# A minibinder against a Sulfobacillus DUF302 protein

The starting design is a helical minibinder of 84 residues, set against a DUF302 domain-containing protein from Sulfobacillus.

Target sequence: MSPIEKIEISRPAAELVNDFTHWLEGKGIIVYAVVHHTEDMKARGIDPQIDAWTVIFGNPTLGAAFLEDSSDVVVDIPLRLGLYQKEEGETVVVRRYMEELFADYQVPSLVVKSRKADGLIDQWIALMKGFNRFINLYL

Starting binder: SSRERYVRMVARFEAESRQFARRYGESAEFLDLMIQALEDDADSSERERNSMVAMIKSIVRELRRRARRRPIRDFFTRLLEILQ

Backbone model:
Amino acid sequence: MSPIEKIEISRPAAELVNDFTHWLEGKGIIVYAVVHHTEDMKARGIDPQIDAWTVIFGNPTLGAAFLEDSSDVVVDIPLRLGLYQKEEGETVVVRRYMEELFADYQVPSLVVKSRKADGLIDQWIALMKGFNRFINLYL
Amino acid sequence: SSRERYVRMVARFEAESRQFARRYGESAEFLDLMIQALEDDADSSERERNSMVAMIKSIVRELRRRARRRPIRDFFTRLLEILQ
Repeated sequence: MSPIEKIEISRPAAELVNDFTHWLEGKGIIVYAVVHHTEDMKARGIDPQIDAWTVIFGNPTLGAAFLEDSSDVVVDIPLRLGLYQKEEGETVVVRRYMEELFADYQVPSLVVKSRKADGLIDQWIALMKGFNRFINLYL
Repeated sequence: SSRERYVRMVARFEAESRQFARRYGESAEFLDLMIQALEDDADSSERERNSMVAMIKSIVRELRRRARRRPIRDFFTRLLEILQ
């Protein structure tokens, strides 16, 4: 099972979701869904004491490239980013690496293609990590 | 051209950032990260360049909001003007 990476960002989760989705759309990446788990739970009378989100995204060109190498990959696409907030203004961003997840298919070209998808998420994460380090210098 | 204007904008962003880092002794690491992100998109589509600019603007606005010292806020204001 691929490891989970968690990144702490001192911004509200809803704000990060909006920034991430707008950035993706500007790059021509489709945001297929934004699942606001907490809102769905509250609508059913459940208060989880957490604000939790999943962003589901990709594009047909990348999806086609993965499916070319393995039809079974349909269970592991589109791509996902998780975000949750337990305290106001403090978000944990949660991701897996597609390279590790796709290694289980035992198709080398699929692993190579997955690095491009990971690179997209890596770029956004690097900016958010840098933001967090920079604000700590001014506290 | 659109690409040429973008490249000139990135050069201005870089020059301003390096001047700030030298004068105030602040960590250049994050400034370099933003510069690199902008430079990496120089050969991207106009839409992709605009998306990166919007992301960097969002980051810089939040940094400006949190800055407590006037010279730091003024620096971020100048960066936002350059990103216009």

All structures and binding effects described here are computational predictions, with no experimental measurements behind them.

The binder sits mainly on its second and third helices. Its Phe30, Met55, Ile59 and Leu63 cover a hydrophobic stretch of the target that includes Trp23, Leu127, Met128, Phe131 and Phe134. Around this, binder Glu29 and Asp41 form salt bridges with target Arg133 and Lys27, while binder Glu62 lies near a like charge, target Glu15. Each variant is compared with the reference, meaning the best design up to that point.

## 1. G25P

If the binder takes on G25P, its engagement with the target will likely be greatly enhanced. Gly25, at the start of helix 2, has no steady contact, and proline only grazes target Tyr138. Its neighbours change more: binder Tyr24 and Glu26 gain backbone hydrogen bonds to Tyr138, and Tyr24 also rests against it. Replacing a flexible glycine probably steadies this turn. The variant becomes the reference.

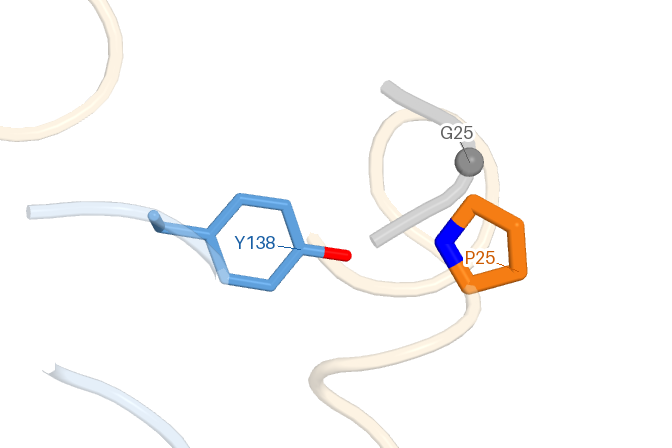
G25P beside target Tyr138, with the old side chain gray, the new one orange and target residues blue. Dashes in these pictures mark polar contacts in a single prediction; the discussion ignores those that don't recur across predictions.

## 2. Y24F and L33N

The sequence containing Y24F and L33N is predicted to bind far more loosely. In the loop before helix 2, Phe24 keeps the tyrosine's contacts with target Tyr138. On the helix, Leu33 lies against target Ala126, whereas Asn33 only brushes Ala126 and Leu127. Binder Ser51 also loses its hydrogen bond to the backbone of target Trp23. Asparagine's poor fit to helices may contribute, but the mutations are not separated, and both are dropped.

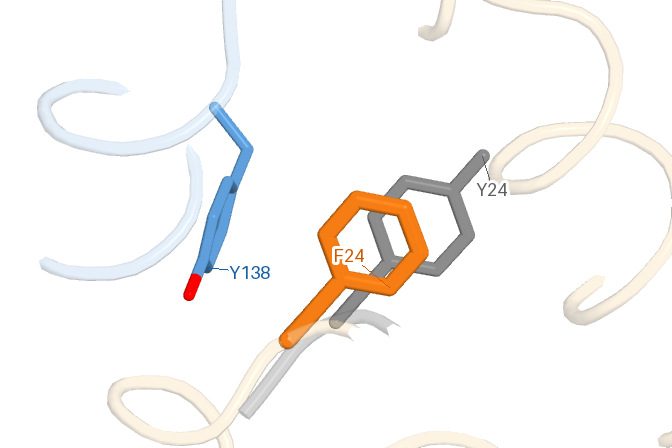
Y24F with target Tyr138.

## 3. E29Y

E29Y neither helps nor hurts computed binding. The helix 2 glutamate gives up its salt bridge with target Arg133, and the tyrosine lies against that arginine instead. The charge pair looks replaceable, but the reference stays.

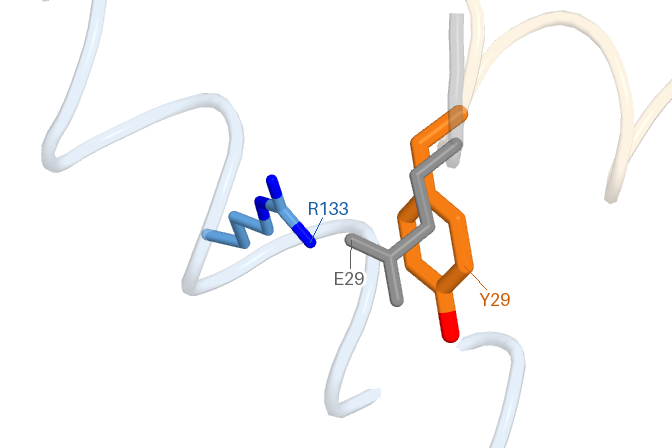
E29Y with target Arg133.

## 4. F30Q

For the F30Q variant, predicted binding is much weaker than that of the reference. Phe30 extends from helix 2 over target Gly130, Phe131 and Phe134. Glutamine still reaches Gly130 and Phe134 and hydrogen-bonds to the Phe131 backbone. A glycine leaves an open patch on a helix that a flat ring covers well, and a polar amide is presumably a poor substitute between aromatic neighbours. Phe30 is retained.

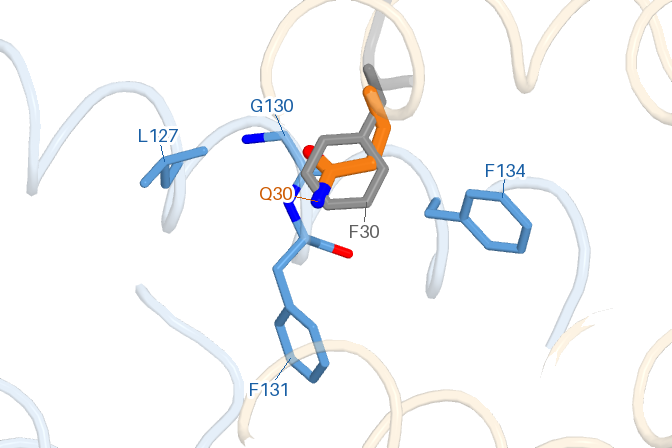
F30Q among target Leu127, Gly130, Phe131 and Phe134.

## 5. R68K and R69M

With R68K and R69M, engagement will likely be preserved. These positions, in the loop after helix 3, make no steady target contact before or after, which fits the result. Neither mutation is kept.

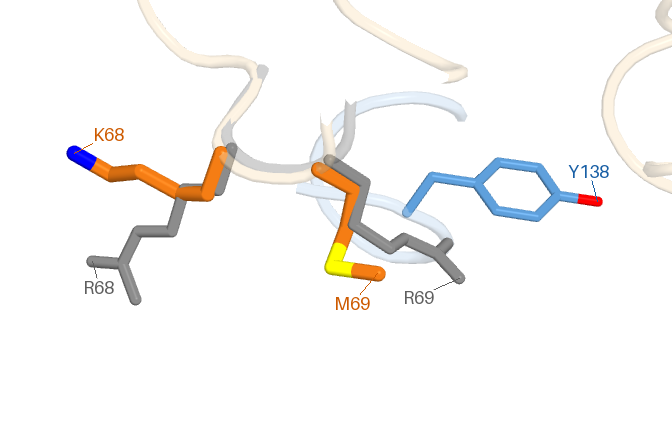
R68K and R69M, shown with target Tyr138.

## 6. L33E and S51A

The sequence containing L33E and S51A is expected to bind about as tightly as the reference. Position 33 trades contact with target Ala126 for a salt bridge to Arg133, so it need not be hydrophobic. On helix 3, Ala51 loses the serine's hydrogen bond to the target Trp23 backbone but nestles against Trp23 and Gly26. The pair is not carried forward.

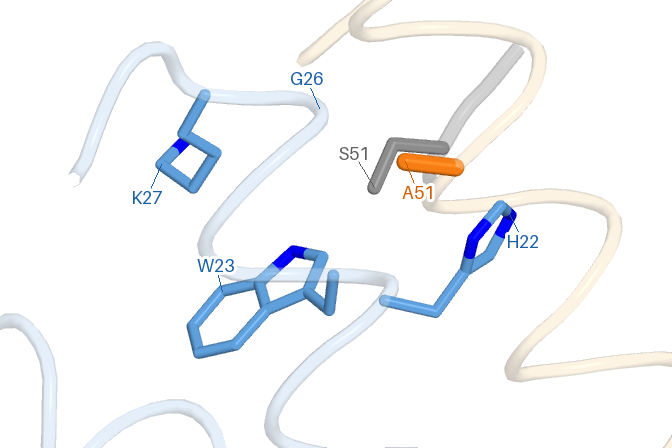
S51A with target His22, Trp23, Gly26 and Lys27.

## 7. D40E

D40E has no clear effect on modelled binding. Asp40, on helix 2, makes no steady contact, while the longer glutamate hydrogen-bonds to target Gln123. Such a bond may do little more than replace bonds to water. The reference stands.

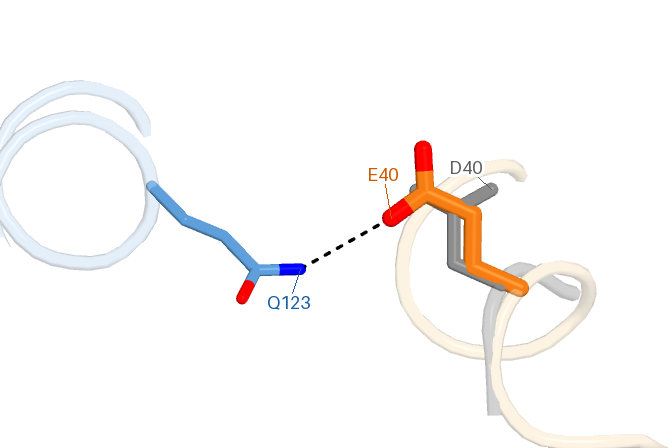
D40E with target Gln123.

## 8. Y24L and F76V

The Y24L and F76V variant is predicted to be on par with the reference. Leu24 loses the tyrosine's contacts with target Tyr138, and Val76, on helix 4, no longer reaches target Phe134. Binder Ile72 picks up target Leu139, perhaps compensating. Neither ring appears essential, though both stay. With position 24 tolerating leucine and position 33 glutamate, the large loss in variant 2 has no simple contact explanation.

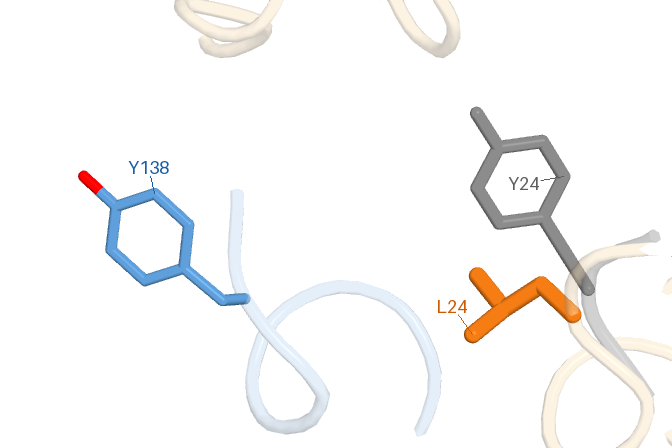
Y24L with target Tyr138.

## 9. D41M and S51A

If the binder takes on D41M and S51A, its engagement will likely be enhanced. On helix 2, Asp41's salt bridge with target Lys27 gives way to methionine lying against Gly26. Ala51 again gives up the hydrogen bond to Trp23, this time settling against target His22 and Glu25. Binder Glu48 and Ala54 gain contacts with target Gly26 and His22, respectively.

Close nonpolar contact seems to suit this end of the target helix. S51A brought no gain alongside L33E, which hints at the methionine or the combination, but neither mutation is tested alone. Both enter the reference.

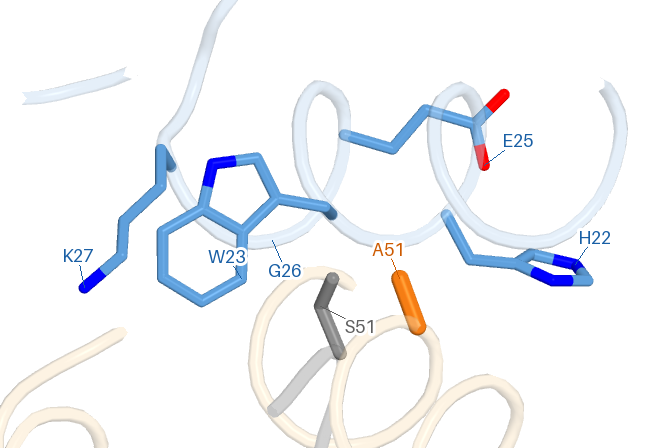
S51A with target His22, Trp23, Glu25, Gly26 and Lys27.

## 10. M52I and E62S

The sequence containing M52I and E62S, both on helix 3, is predicted to bind more tightly. Ile52 keeps the methionine's contact with target Trp23 and adds Gly26. Ser62 still touches target Phe131 and hydrogen-bonds to Glu15, where the glutamate had brought a like charge. Binder Arg47 also gains a salt bridge with target Glu25. A snugger fit and relief of repulsion are both plausible causes, and both mutations are carried forward.

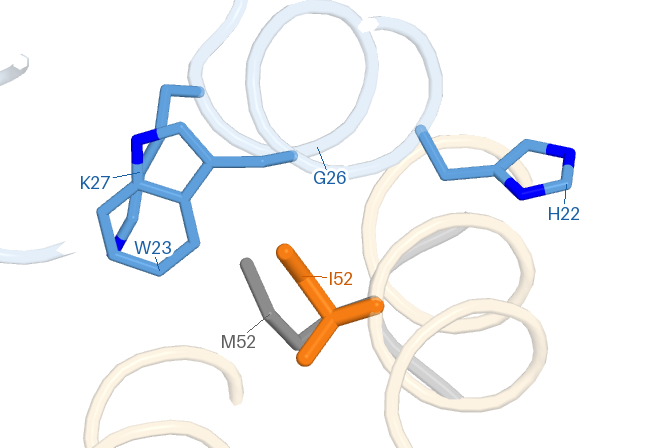
M52I with target His22, Trp23, Gly26 and Lys27.

## 11. P25A and R47Q

Together, P25A and R47Q neither help nor hurt predicted binding. Alanine skims target Tyr138 just as proline does, suggesting that the earlier gain came from replacing glycine more than from the proline ring. Gln47, on helix 3, loses the salt bridge to target Glu25 at no evident cost. The reference is unchanged.

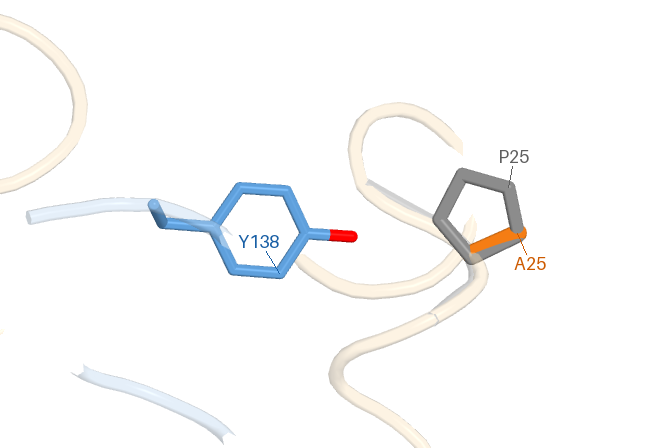
P25A with target Tyr138.

## 12. S62A

The S62A variant matches the reference in computed binding. Alanine keeps the contact with target Phe131 but cannot hydrogen-bond to Glu15. If position 62 contributed in variant 10, it probably did so by shedding the glutamate, since the hydroxyl is dispensable. Serine stays.

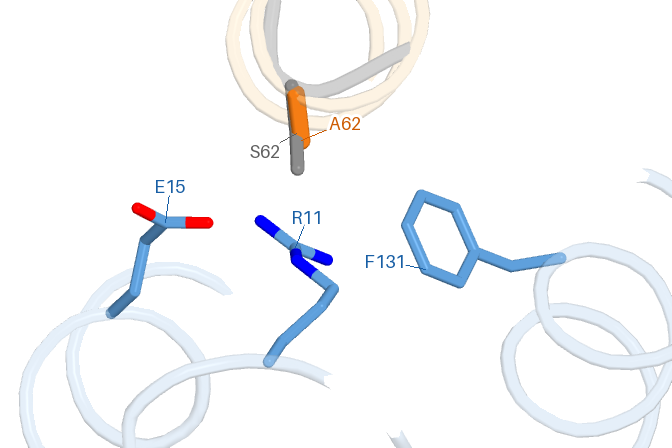
S62A with target Arg11, Glu15 and Phe131.

## 13. E26A and R47Y

With E26A and R47Y, engagement is expected to be preserved. Ala26, early in helix 2, loses the glutamate's side-chain hydrogen bond to target Tyr138 but keeps the backbone bond and close contact. Tyr47 only grazes target Glu25, again suggesting that the salt bridge is optional. Neither is adopted.

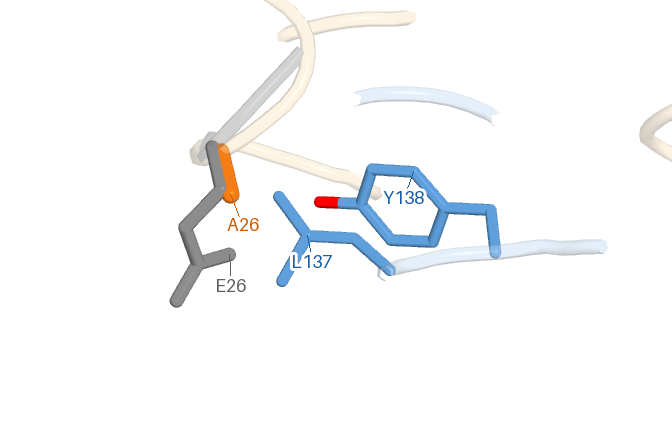
E26A with target Leu137 and Tyr138.

## 14. S27A and E29Q

The sequence containing S27A and E29Q, both on helix 2, binds with unchanged tightness in the prediction. Ala27 lies less closely against target Tyr138 than serine does, but retains the backbone hydrogen bond to it and the contact with Phe134. Gln29 gives up the salt bridge and hardly meets target Arg133, consistent with variant 3. The reference holds.

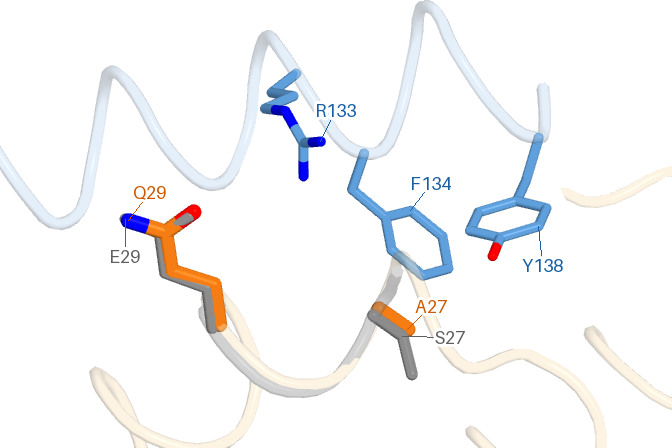
S27A and E29Q with target Arg133, Phe134 and Tyr138.

## 15. A54P

A54P hurts predicted binding. Both residues touch target His22, but the contacts nearby rearrange: binder Ala51 swaps its close fit against His22 for a backbone hydrogen bond, and Met55 loses target Leu127. Proline lacks the amide hydrogen needed within a helix, so here, in the middle of helix 3, it probably distorts the binding face. Alanine is retained.

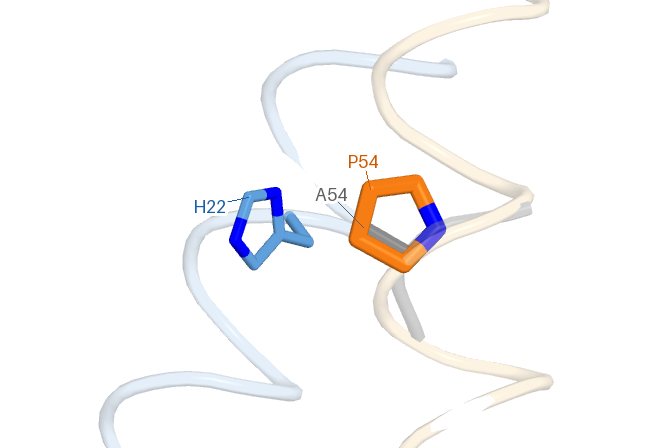
A54P with target His22.

## 16. E48A

The E48A variant is predicted to bind far more weakly than the reference. Glu48, on helix 3, rests against target Gly26, which alanine scarcely reaches. The whole binder shifts, and although new contacts form, distant ones go: binder Tyr24 and Glu26 lose their backbone bonds to target Tyr138, and Phe20 leaves target Phe134. The glutamate's length may help set the binder's position, though the local contact hardly explains so large an effect. Glu48 stays.

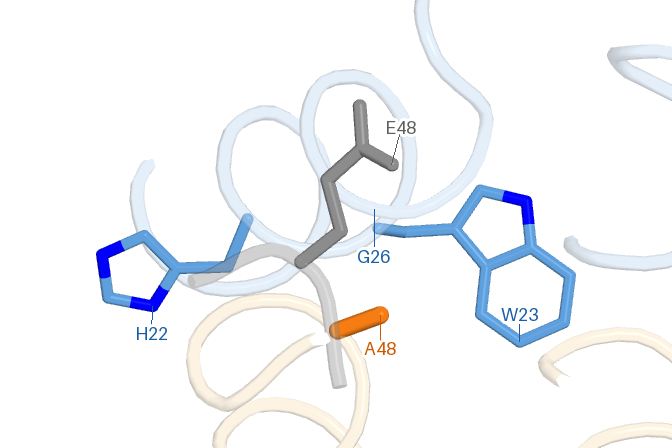
E48A with target His22, Trp23 and Gly26, the old binder laid onto the new pose.

## 17. I72A and F76S

If the binder takes on I72A and F76S, its engagement will likely be preserved. Ile72 only skirts target Tyr138 and Leu139, Phe76 touches target Phe134, and neither replacement makes steady contact. As in variant 8, helix 4 seems peripheral to the interface. The pair is not kept.

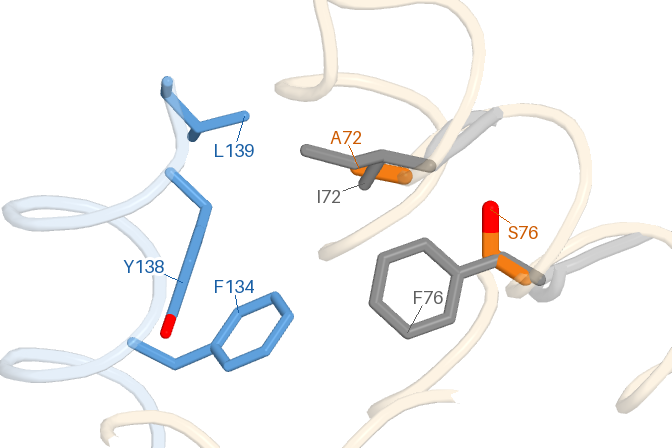
I72A and F76S with target Phe134, Tyr138 and Leu139.

## What the target wants

The best design overall is variant 10, carrying G25P, D41M, S51A, M52I and E62S. Its interface is modelled with confidence, and its predicted binding is far better than that of the start.

Final binder: SSRERYVRMVARFEAESRQFARRYPESAEFLDLMIQALEDMADSSERERNAIVAMIKSIVRSLRRRARRRPIRDFFTRLLEILQ

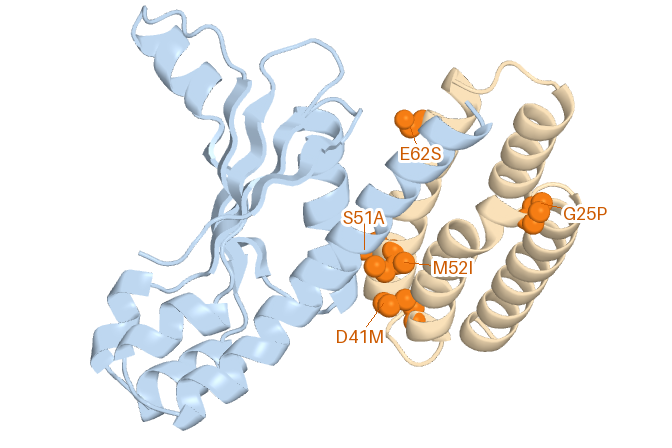
The final complex, with the target pale blue, the binder pale orange and side chains that differ from the start as orange spheres.

The predictions favor a hydrophobic centre, with an aromatic ring at binder position 30 over target Gly130, Phe131 and Phe134. Binder Met55, Ile59 and Leu63 complete this surface, though they are never varied. At one end, proline or alanine at binder position 25 appears to steady the turn whose backbone holds target Tyr138. At the other, the predictions favor binder Met41, Ala51 and Ile52 as a group, with Glu48 retained, around target His22, Trp23 and Gly26. A small neutral residue suits binder position 62, facing target Glu15.

The salt bridges from binder positions 29 and 47 and the contacts from helix 4 appear negotiable. The predictions argue against glycine at 25, a polar replacement such as glutamine at 30, trimming 48 to alanine, proline inside helix 3, and the pairing of Y24F with L33N.